# Reshaping a nanobody paratope against a cupin-domain edge: changes at CDR1, CDR2 and CDR3

The target is the cupin domain-containing protein (S)-ureidoglycine aminohydrolase from Actinomycetes, and the binder is a nanobody. The chemical problem is a mixed surface. One target strand presents greasy side chains (F14, L15) between acids (E12, E16), with P13 in the middle and exposed backbone around them. Beside it lie W26, Q29 and L38, plus a loop at S31 and V36. A binder has to cover the greasy parts, answer the acids and satisfy the backbone, all at once.

Every structure and every binding outcome discussed here was computed; none was measured in a lab.

Target sequence: MRKSQIDATEYEPFLEDGQQLGEVHWLRQSSGAEVVHLAGVWRISPEEAPESFEYPFETEETIHVLEGSVTIDVPGAEPLFLTEGDIASFTKGTVSTWTVQAPFRKFFVCS

Starting nanobody: EVQLVESGGGLVQAGGSLRLSCVASGIDVEDDYLAWYRQPPGNERDWVATIGGDKTKYADSVKGRFTVSRDNAKNTLYLQMNSLEPEDTATYYCWDRNKPIWGQGTLVTVSS

A model of the two together, with the target as the first chain:
């Protein structure tokens, strides 16, 4: 059993392709041969946020936007705009491009 | 079979050094996001250090004392721990985000 808060202050760097892309506060980092379960809060500041970035969904992922907004572009679909309070879910294997309006925070669950 | 196996833990006096290894088998960890965590007795697991691509990051409590590195040819992640303090006493775990998978841990005890 794990408990935390969406306004937790303990974050670690989130690295992608050898670059820092925001920070993460992990709630769950479970793994097993047949089970993936990752959960936490990801944040990115205006100073860190790139204009856009590629985000391949390597797991099933569900998010709840806690702060800021994002446009998520998936080839062959209309752009998805999410703002504070919105929830969305994405299928493993989806390739996306994220345009974040920082400061941005999301709660996420990957499985 | 797929696993990460930590080794190199043990008993060491304060001010001493240890080098931990995390060897991957059955999987390739080249270019993966790899991290060290530690769990002090009776406490939650804390982040220690991360390596992703060429970039390394450290928790404030270990900066300047610990160094994370990898040897892709040996499929191995390392943690060099210098100037050890009693507060560094913990079970140390490696984690590969890209799989994801945990190692089983190696115990480090730092005595004063």
């Amino acid at each position: 059993m794990r408990k935390s808060q969406i306004d937790a202050t303990e974050y670690e760097p989130f690295l992608e392709d050898g670059q820092q892309l925001g920070e993460v506060h992990w709630l769950r980092q479970s793994s097993g041969a047949e089970v993936v379960h990752l959960a936490g809060v990801w944040r990115i500041s205006p100073e860190e946020a790139p204009e856009s970035f590629e985000y391949p969904f390597e797991t099933e992922e569900t998010i709840h936007v806690l702060e800021g907004s994002v446009t998520i572009d998936v080839p062959g679909a209309e752009p998805l705009f999410l703002t504070e309070g919105d929830i969305a879910s994405f299928t493993k294997g989806t390739v996306s491009t994220w345009t974040v309006q920082a400061p941005f925070r999301k709660f996420f669950v990957c499985s | 079979e797929v696993q990460l196996v930590e080794s190199g833990g043990g008993l060491v006096q304060a001010g001493g050094s240890l080098r931990l290894s995390c060897v991957a088998s059955g999987i390739d960890v080249e270019d993966d996001y790899l991290a060290w965590y530690r769990q002090p007795p009776g406490n939650e697991r804390d982040w220690v250090a991360t390596i992703g691509g060429d970039k390394t990051k450290y928790a404030d409590s270990v900066k300047g004392r610990f160094t994370v590195s990898r040897d892709n040819a040996k499929n191995t992640l390392y943690l060099q721990m210098n100037s050890l303090e009693p507060e560094d006493t913990a079970t140390y775990y490696c984690w590969d985000r890209n799989k994801p998978i945990w190692g089983q841990g190696t115990l480090v005890t730092v005595s004063s």

Residues are numbered sequentially along each chain as shown, not by an antibody scheme.

In the starting model, binder Y33 (CDR1) covers target F14 and L15, and binder R97 (CDR3) pairs with target E16. Binder K57 (CDR2) reaches target Q20, while binder W95, P100 and W102 cover the Q29, S31 and V36 side. Binder framework residues Y37 and W47 sit against target E12 and P13. Each design below changes one residue of the parent sequence, meaning the best design so far.

## W95I

With W95I, the binder is predicted to bind the target far less tightly, so W95 stays. This CDR3 tryptophan lies against target W26 and Q29 in the parent sequence. For I95, the model finds no placement it can trust. A likely reason is lost aromatic surface: isoleucine is greasy too, but smaller and without a flat ring to lay against W26.

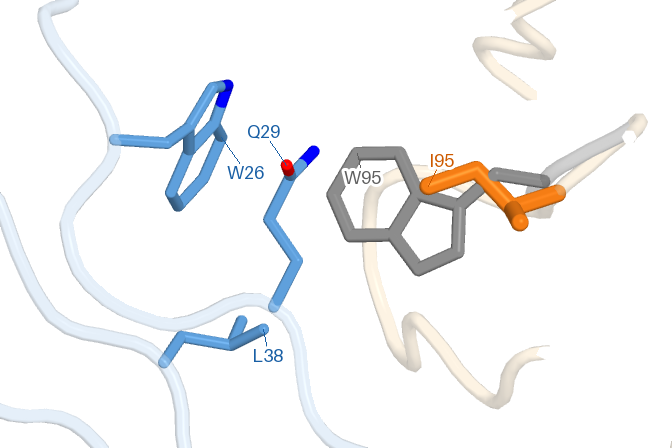
W95I laid onto the earlier design's pose, with the old side chain gray, the new one orange and target residues W26, Q29 and L38 blue. Throughout, dashed lines are the polar contacts of just the one model drawn; only those that persist from model to model count as bonds in the text.

## P100Y

For the P100Y variant, the interface with the target is predicted to be worse, and P100 is kept. The proline sits in CDR3, touching target S31 and V36, and its backbone hydrogen-bonds to S31. With tyrosine there, the modelled position becomes uncertain. Perhaps the ring is too bulky for a spot that a compact proline fills.

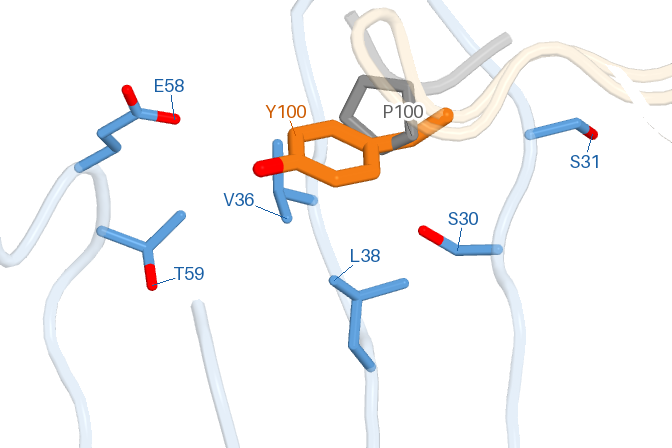
P100Y, shown with target residues S30, S31, V36, L38, E58 and T59.

## I101K

The binding call for I101K is a prediction of strongly weakened binding relative to the parent sequence, which therefore keeps I101. This CDR3 isoleucine makes only marginal contact with target S31, so little direct contact is at stake. The lysine has no reliable modelled position. One plausible cause is the swap of a greasy side chain for a charged one, with no acid known to be waiting for it.

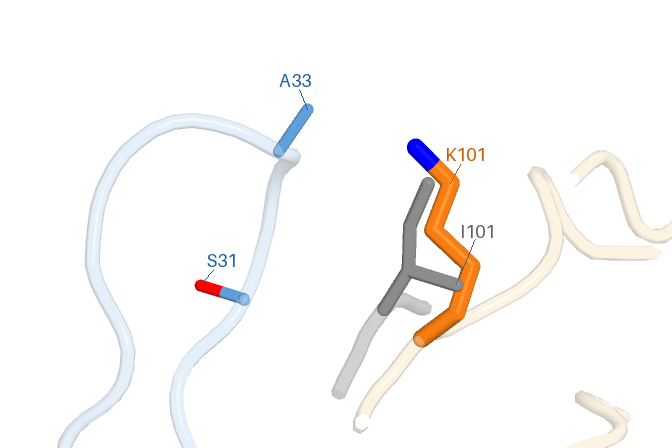
I101K, shown with target residues S31 and A33.

## R97Q

With R97Q, the binder is expected to bind the target much less tightly, and the change is dropped. In the parent sequence, CDR3 residue R97 does three jobs: it covers target F14, its side chain hydrogen-bonds to the backbone of L15, and it forms a salt bridge with E16. Glutamine is polar but uncharged, so it cannot replace that salt bridge, which probably accounts for much of the predicted loss. Its own pose is unclear.

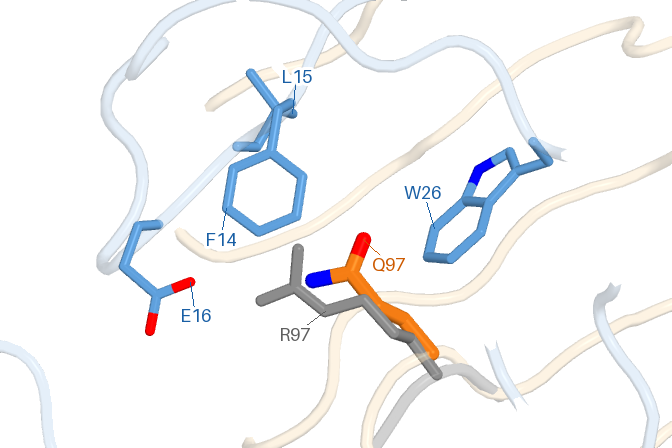
R97Q laid onto the earlier design's pose, with target residues F14, L15, E16 and W26.

## R97H

For the R97H variant, the interface is predicted to be far worse, and R97 stays again. The contacts at stake are the same: target F14, the L15 backbone and E16. Histidine is shorter than arginine and mostly uncharged at neutral pH, so it is likely a poor partner for E16. The model does not place it with confidence.

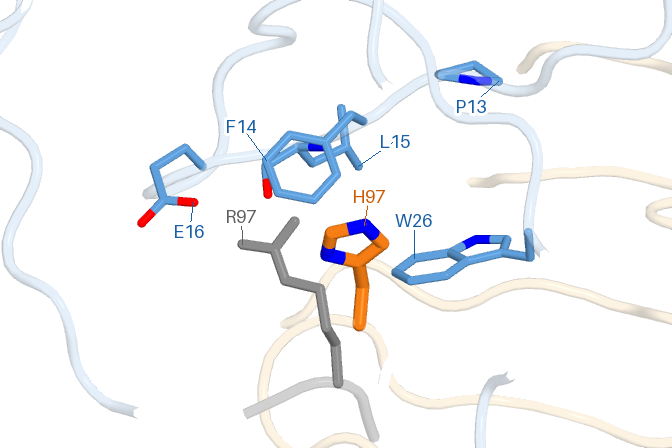
R97H, shown with target residues P13, F14, L15, E16 and W26.

## Y33F

Y33F removes a single hydroxyl from CDR1, and the predicted result is much weaker binding than the parent sequence has. Y33 is retained. Its side chain hydrogen-bonds to the backbone of target P13 while its ring covers F14 and L15. Phenylalanine keeps the ring but cannot make that hydrogen bond, which suggests that a polar group matters here. F33 itself has no dependable pose.

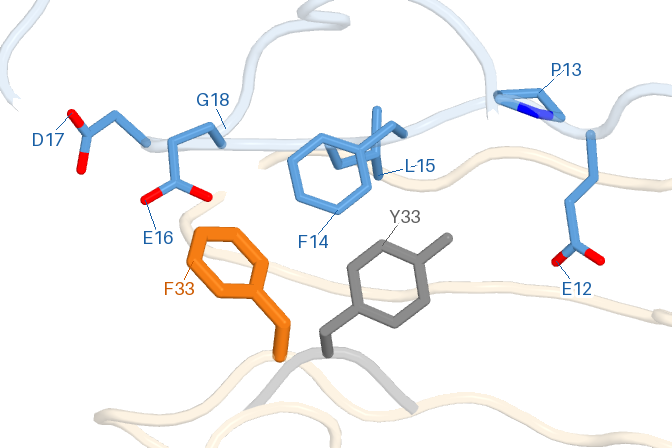
Y33F, shown with target residues E12, P13, F14, L15, E16, D17 and G18.

## T50H

With T50H, the binder is predicted to bind the target far less tightly, so T50 remains. This CDR2 threonine is a small side chain resting on target L15. Histidine puts a larger, polar ring next to that greasy leucine, and the model cannot settle where it goes. Crowding is a reasonable guess.

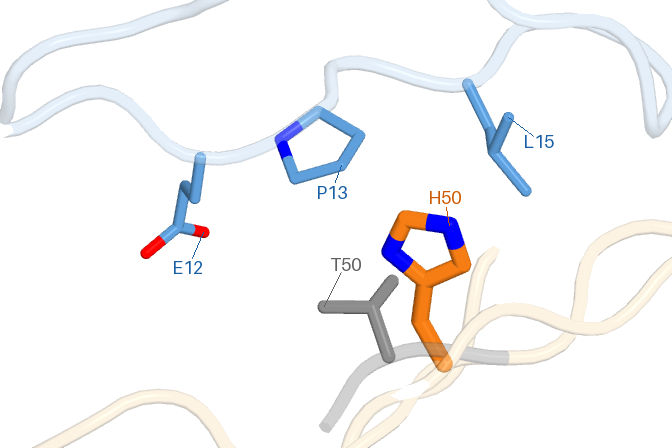
T50H, shown with target residues E12, P13 and L15.

## T50A

For the T50A variant, the interface with the target is predicted to be better, and A50 is carried forward into the parent sequence. Alanine makes no steady contact of its own, so the threonine's touch on target L15 disappears. Its neighbors shift instead: binder K57 now covers L15, W95 hydrogen-bonds to S31, and W102 rests on S31, while Y33 loses F14. The smaller side chain may leave room for the surrounding residues to settle closer.

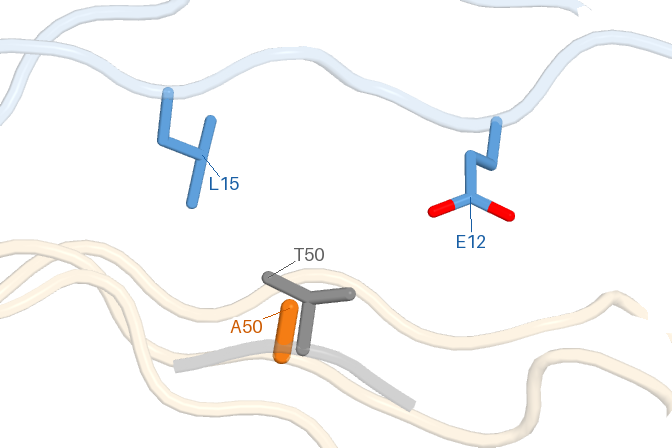
T50A, shown with target residues E12 and L15.

## I51V

The call for I51V is a predicted weakening relative to the parent sequence, and I51 stays. This CDR2 residue grazes target L15 both before and after the change. Elsewhere, binder K55 lets go of L15 while P100 picks up L38. Valine is one carbon smaller, but these contacts do not clearly explain the result.

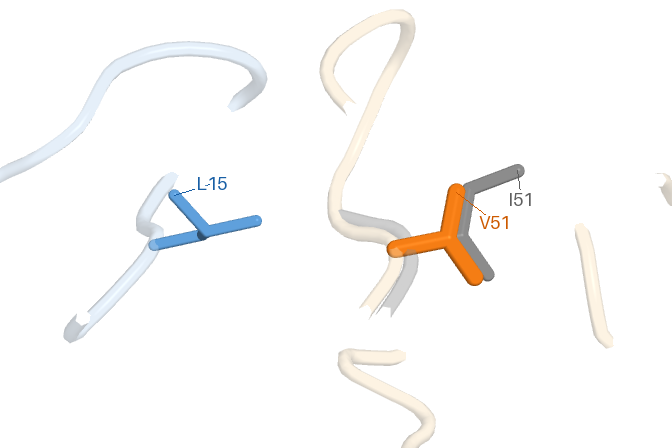
I51V, shown with target residue L15.

## P100L

With P100L, the binder is predicted to bind the target less tightly, so P100 is kept. Leucine still covers target V36, and its backbone now hydrogen-bonds to S31 and to the backbone of G32. On paper that looks like a gain. But binder K55 loses its contact with L15, and R97 loses its hydrogen bond to the L15 backbone. The local gains may be paid for by these losses farther away.

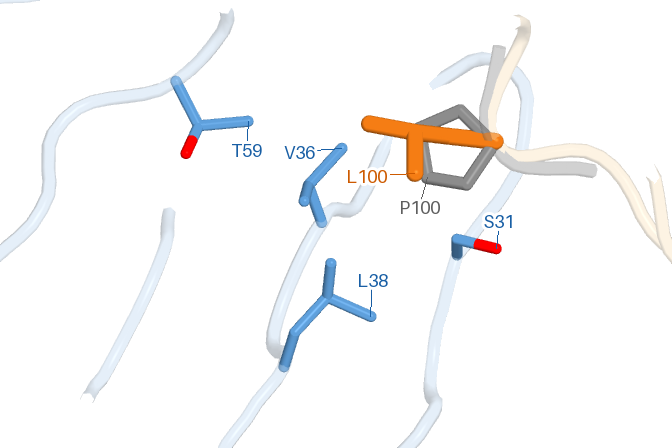
P100L, shown with target residues S31, V36, L38 and T59.

## I101F

For the I101F variant, the interface is predicted to be far worse, and I101 stays in place. As with the lysine tried earlier, the original residue barely reaches target S31, and the replacement has no trustworthy pose. Phenylalanine is greasy, so lost greasiness cannot be the whole story at this position. Its larger ring may simply not fit.

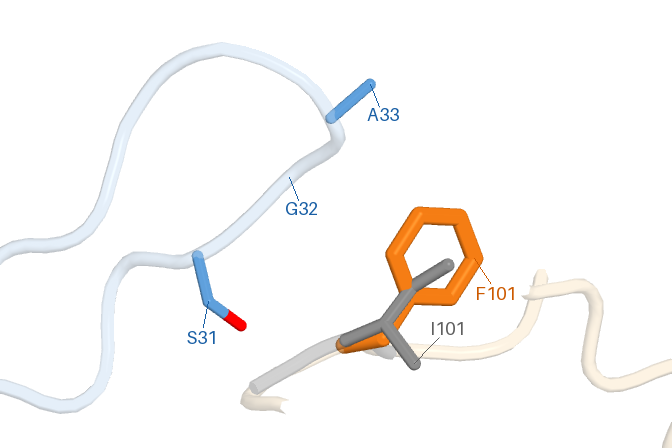
I101F, shown with target residues S31, G32 and A33.

## P100W

The prediction for P100W is strongly weakened binding relative to the parent sequence, which retains P100. The proline touches target S31 and V36; the tryptophan cannot be positioned reliably. This is the bulkiest side chain there is, and size is again the simplest suspect, as it was for the tyrosine at this position.

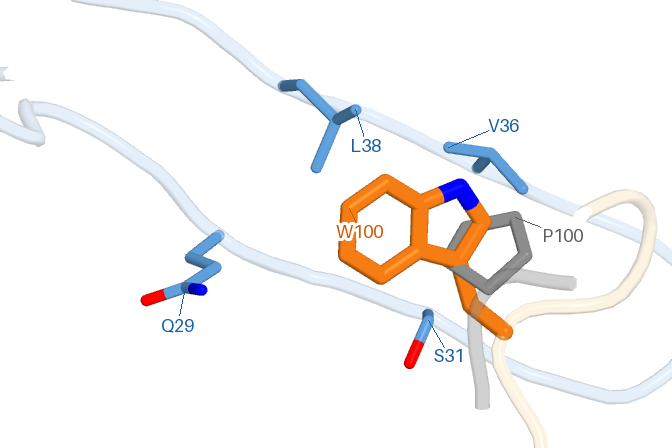
P100W, shown with target residues Q29, S31, V36 and L38.

## Y33D

With Y33D, the binder is predicted to bind the target more tightly, and D33 joins A50 in the parent sequence. That is surprising at first, because the aspartate sits close to target E16, another acid. It gives up the tyrosine's hydrogen bond to the P13 backbone, but its side chain hydrogen-bonds to the backbone of D17 and G18 and still touches L15. Those new bonds may outweigh the repulsion. Binder E44 also reaches R2 and P100 reaches L38, while K55 and K57 lose L15.

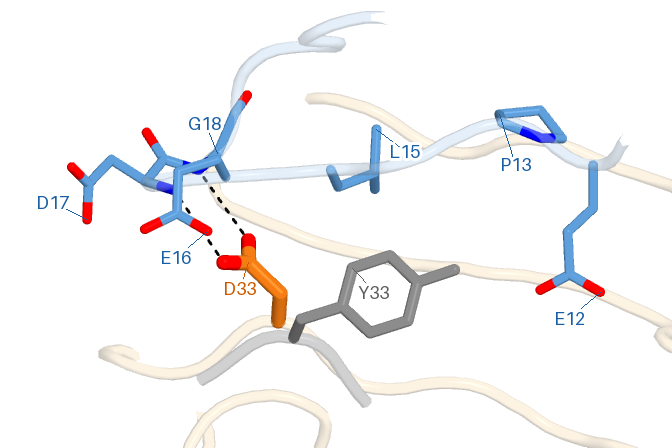
Y33D, shown with target residues E12, P13, L15, E16, D17 and G18.

## D33S

For the D33S variant, the interface with the target is predicted to be far worse, so D33 stays. Serine is free of the clash with target E16, and it hydrogen-bonds to the L15 backbone. However, the bonds to the D17 and G18 backbone are gone, and so is a salt bridge between binder E44 and target R2. It seems that not just any polar group will do; the longer, charged aspartate probably reaches the loop better.

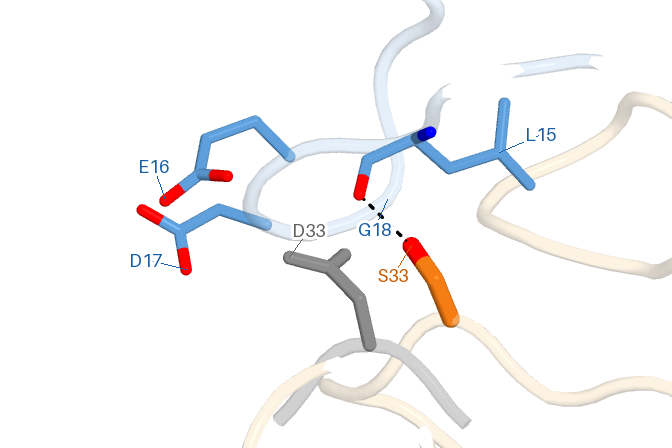
D33S, shown with target residues L15, E16, D17 and G18.

## D33W

D33W comes with a prediction of much weaker binding than the parent sequence, and D33 is kept. Tryptophan trades a small charged group for a large aromatic one, and the model gives it no clear position. It cannot offer the carboxylate that bonds to the backbone of target D17 and G18, which is a likely part of the problem.

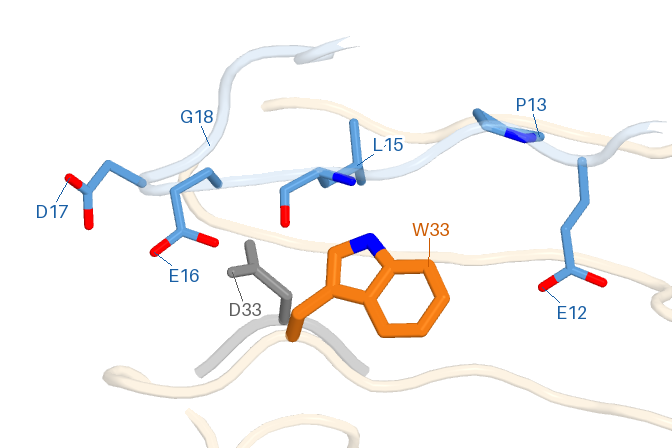
D33W, shown with target residues E12, P13, L15, E16, D17 and G18.

## R97W

With R97W, the binder is expected to bind the target far less tightly, and R97 is retained. Here the new residue does have a modelled home, against target F14 and W26. The price is the hydrogen bond to the L15 backbone and the salt bridge with E16, and binder P100 also loses S31 and V36. Aromatic contact apparently does not make up for the missing positive charge.

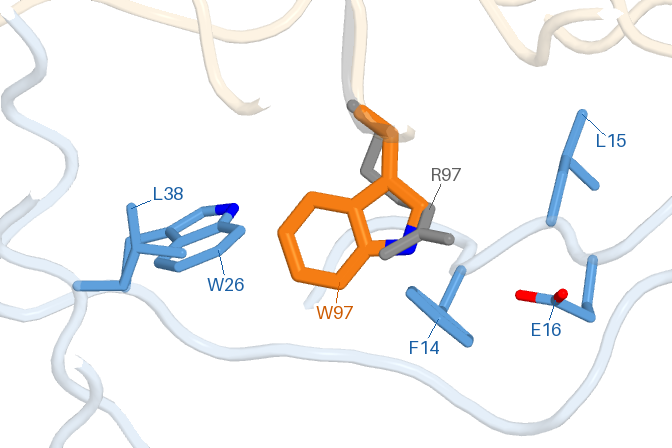
R97W, shown with target residues F14, L15, E16, W26 and L38.

## K57Y

For the K57Y variant, the interface is predicted to be better, and Y57 is carried forward alongside A50 and D33. The CDR2 lysine touched target P13 and hydrogen-bonded to Q20. Tyrosine gives up that bond but covers P13, L15 and Q20 together. Its broad ring probably suits this greasy patch better than a lysine chain does. Meanwhile binder D33 moves out of range of E16, easing the like-charge contact, and E44 loses R2.

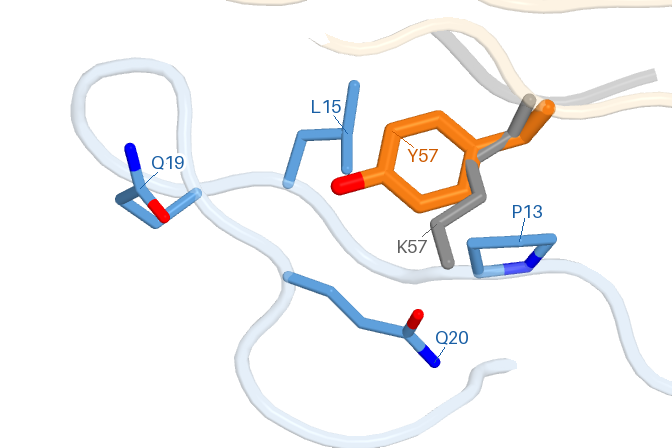
K57Y, shown with target residues P13, L15, Q19 and Q20.

## P100L, on the A50/D33/Y57 background

P100L returns in a changed setting, and predicted binding is about the same as the parent sequence's, so P100 stays. Both residues cover target V36 and L38. The leucine's backbone adds hydrogen bonds to S31 and to the G32 backbone, binder I101 touches G32, and W102 hydrogen-bonds to S31. These extra contacts bring no predicted gain, and the contacts alone do not say why.

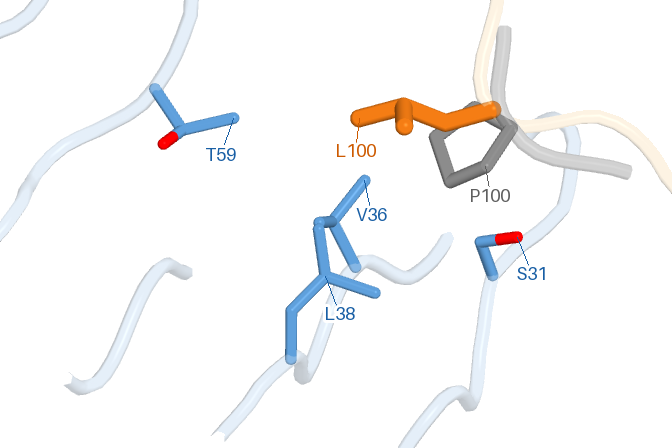
P100L on the later background, shown with target residues S31, V36, L38 and T59.

## Where the sequence ends up

The best design carries T50A, Y33D and K57Y, and its predicted binding is far better than the starting nanobody's.

Final nanobody: EVQLVESGGGLVQAGGSLRLSCVASGIDVEDDDLAWYRQPPGNERDWVAAIGGDKTYYADSVKGRFTVSRDNAKNTLYLQMNSLEPEDTATYYCWDRNKPIWGQGTLVTVSS

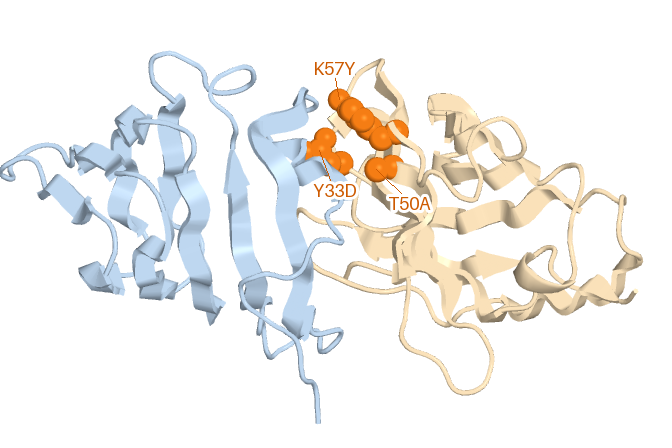
The whole final complex, with the target pale blue, the binder pale orange and the side chains that differ from the start as orange spheres.

## What this target wants from a binder

At position 33, the predictions favor a side chain that can hydrogen-bond to the target's backbone. Tyrosine does this at P13, and aspartate does it better at the D17 and G18 loop. Phenylalanine, serine and tryptophan all fall far behind, so neither a ring nor a small hydroxyl is enough.

In CDR2, keep position 50 small: alanine is favored over threonine, and histidine is to be avoided. At position 57, a broad aromatic side chain over P13, L15 and Q20 is favored over lysine. Isoleucine at 51 is favored over valine, for reasons that remain unclear.

In CDR3, keep the tryptophan at 95, which lies against Q29 and L38 in the final model. Arginine at 97 outperforms glutamine, histidine and tryptophan in the predictions, consistent with a need for positive charge near E16. One caution: R97 is not among the main contacts of the final model, and its replacements were only tried on earlier backgrounds. Position 100 should stay compact. Tyrosine and tryptophan are disfavored, while leucine goes from worse to neutral once the surroundings change, which shows that a verdict can depend on background. At 101, keep isoleucine, since both lysine and phenylalanine are strongly disfavored despite its slight contact.

The framework residues Y37, W47 and W102 hold E12, P13, Q29 and S31 throughout the final model. They were never varied, so their importance is inferred from contacts alone.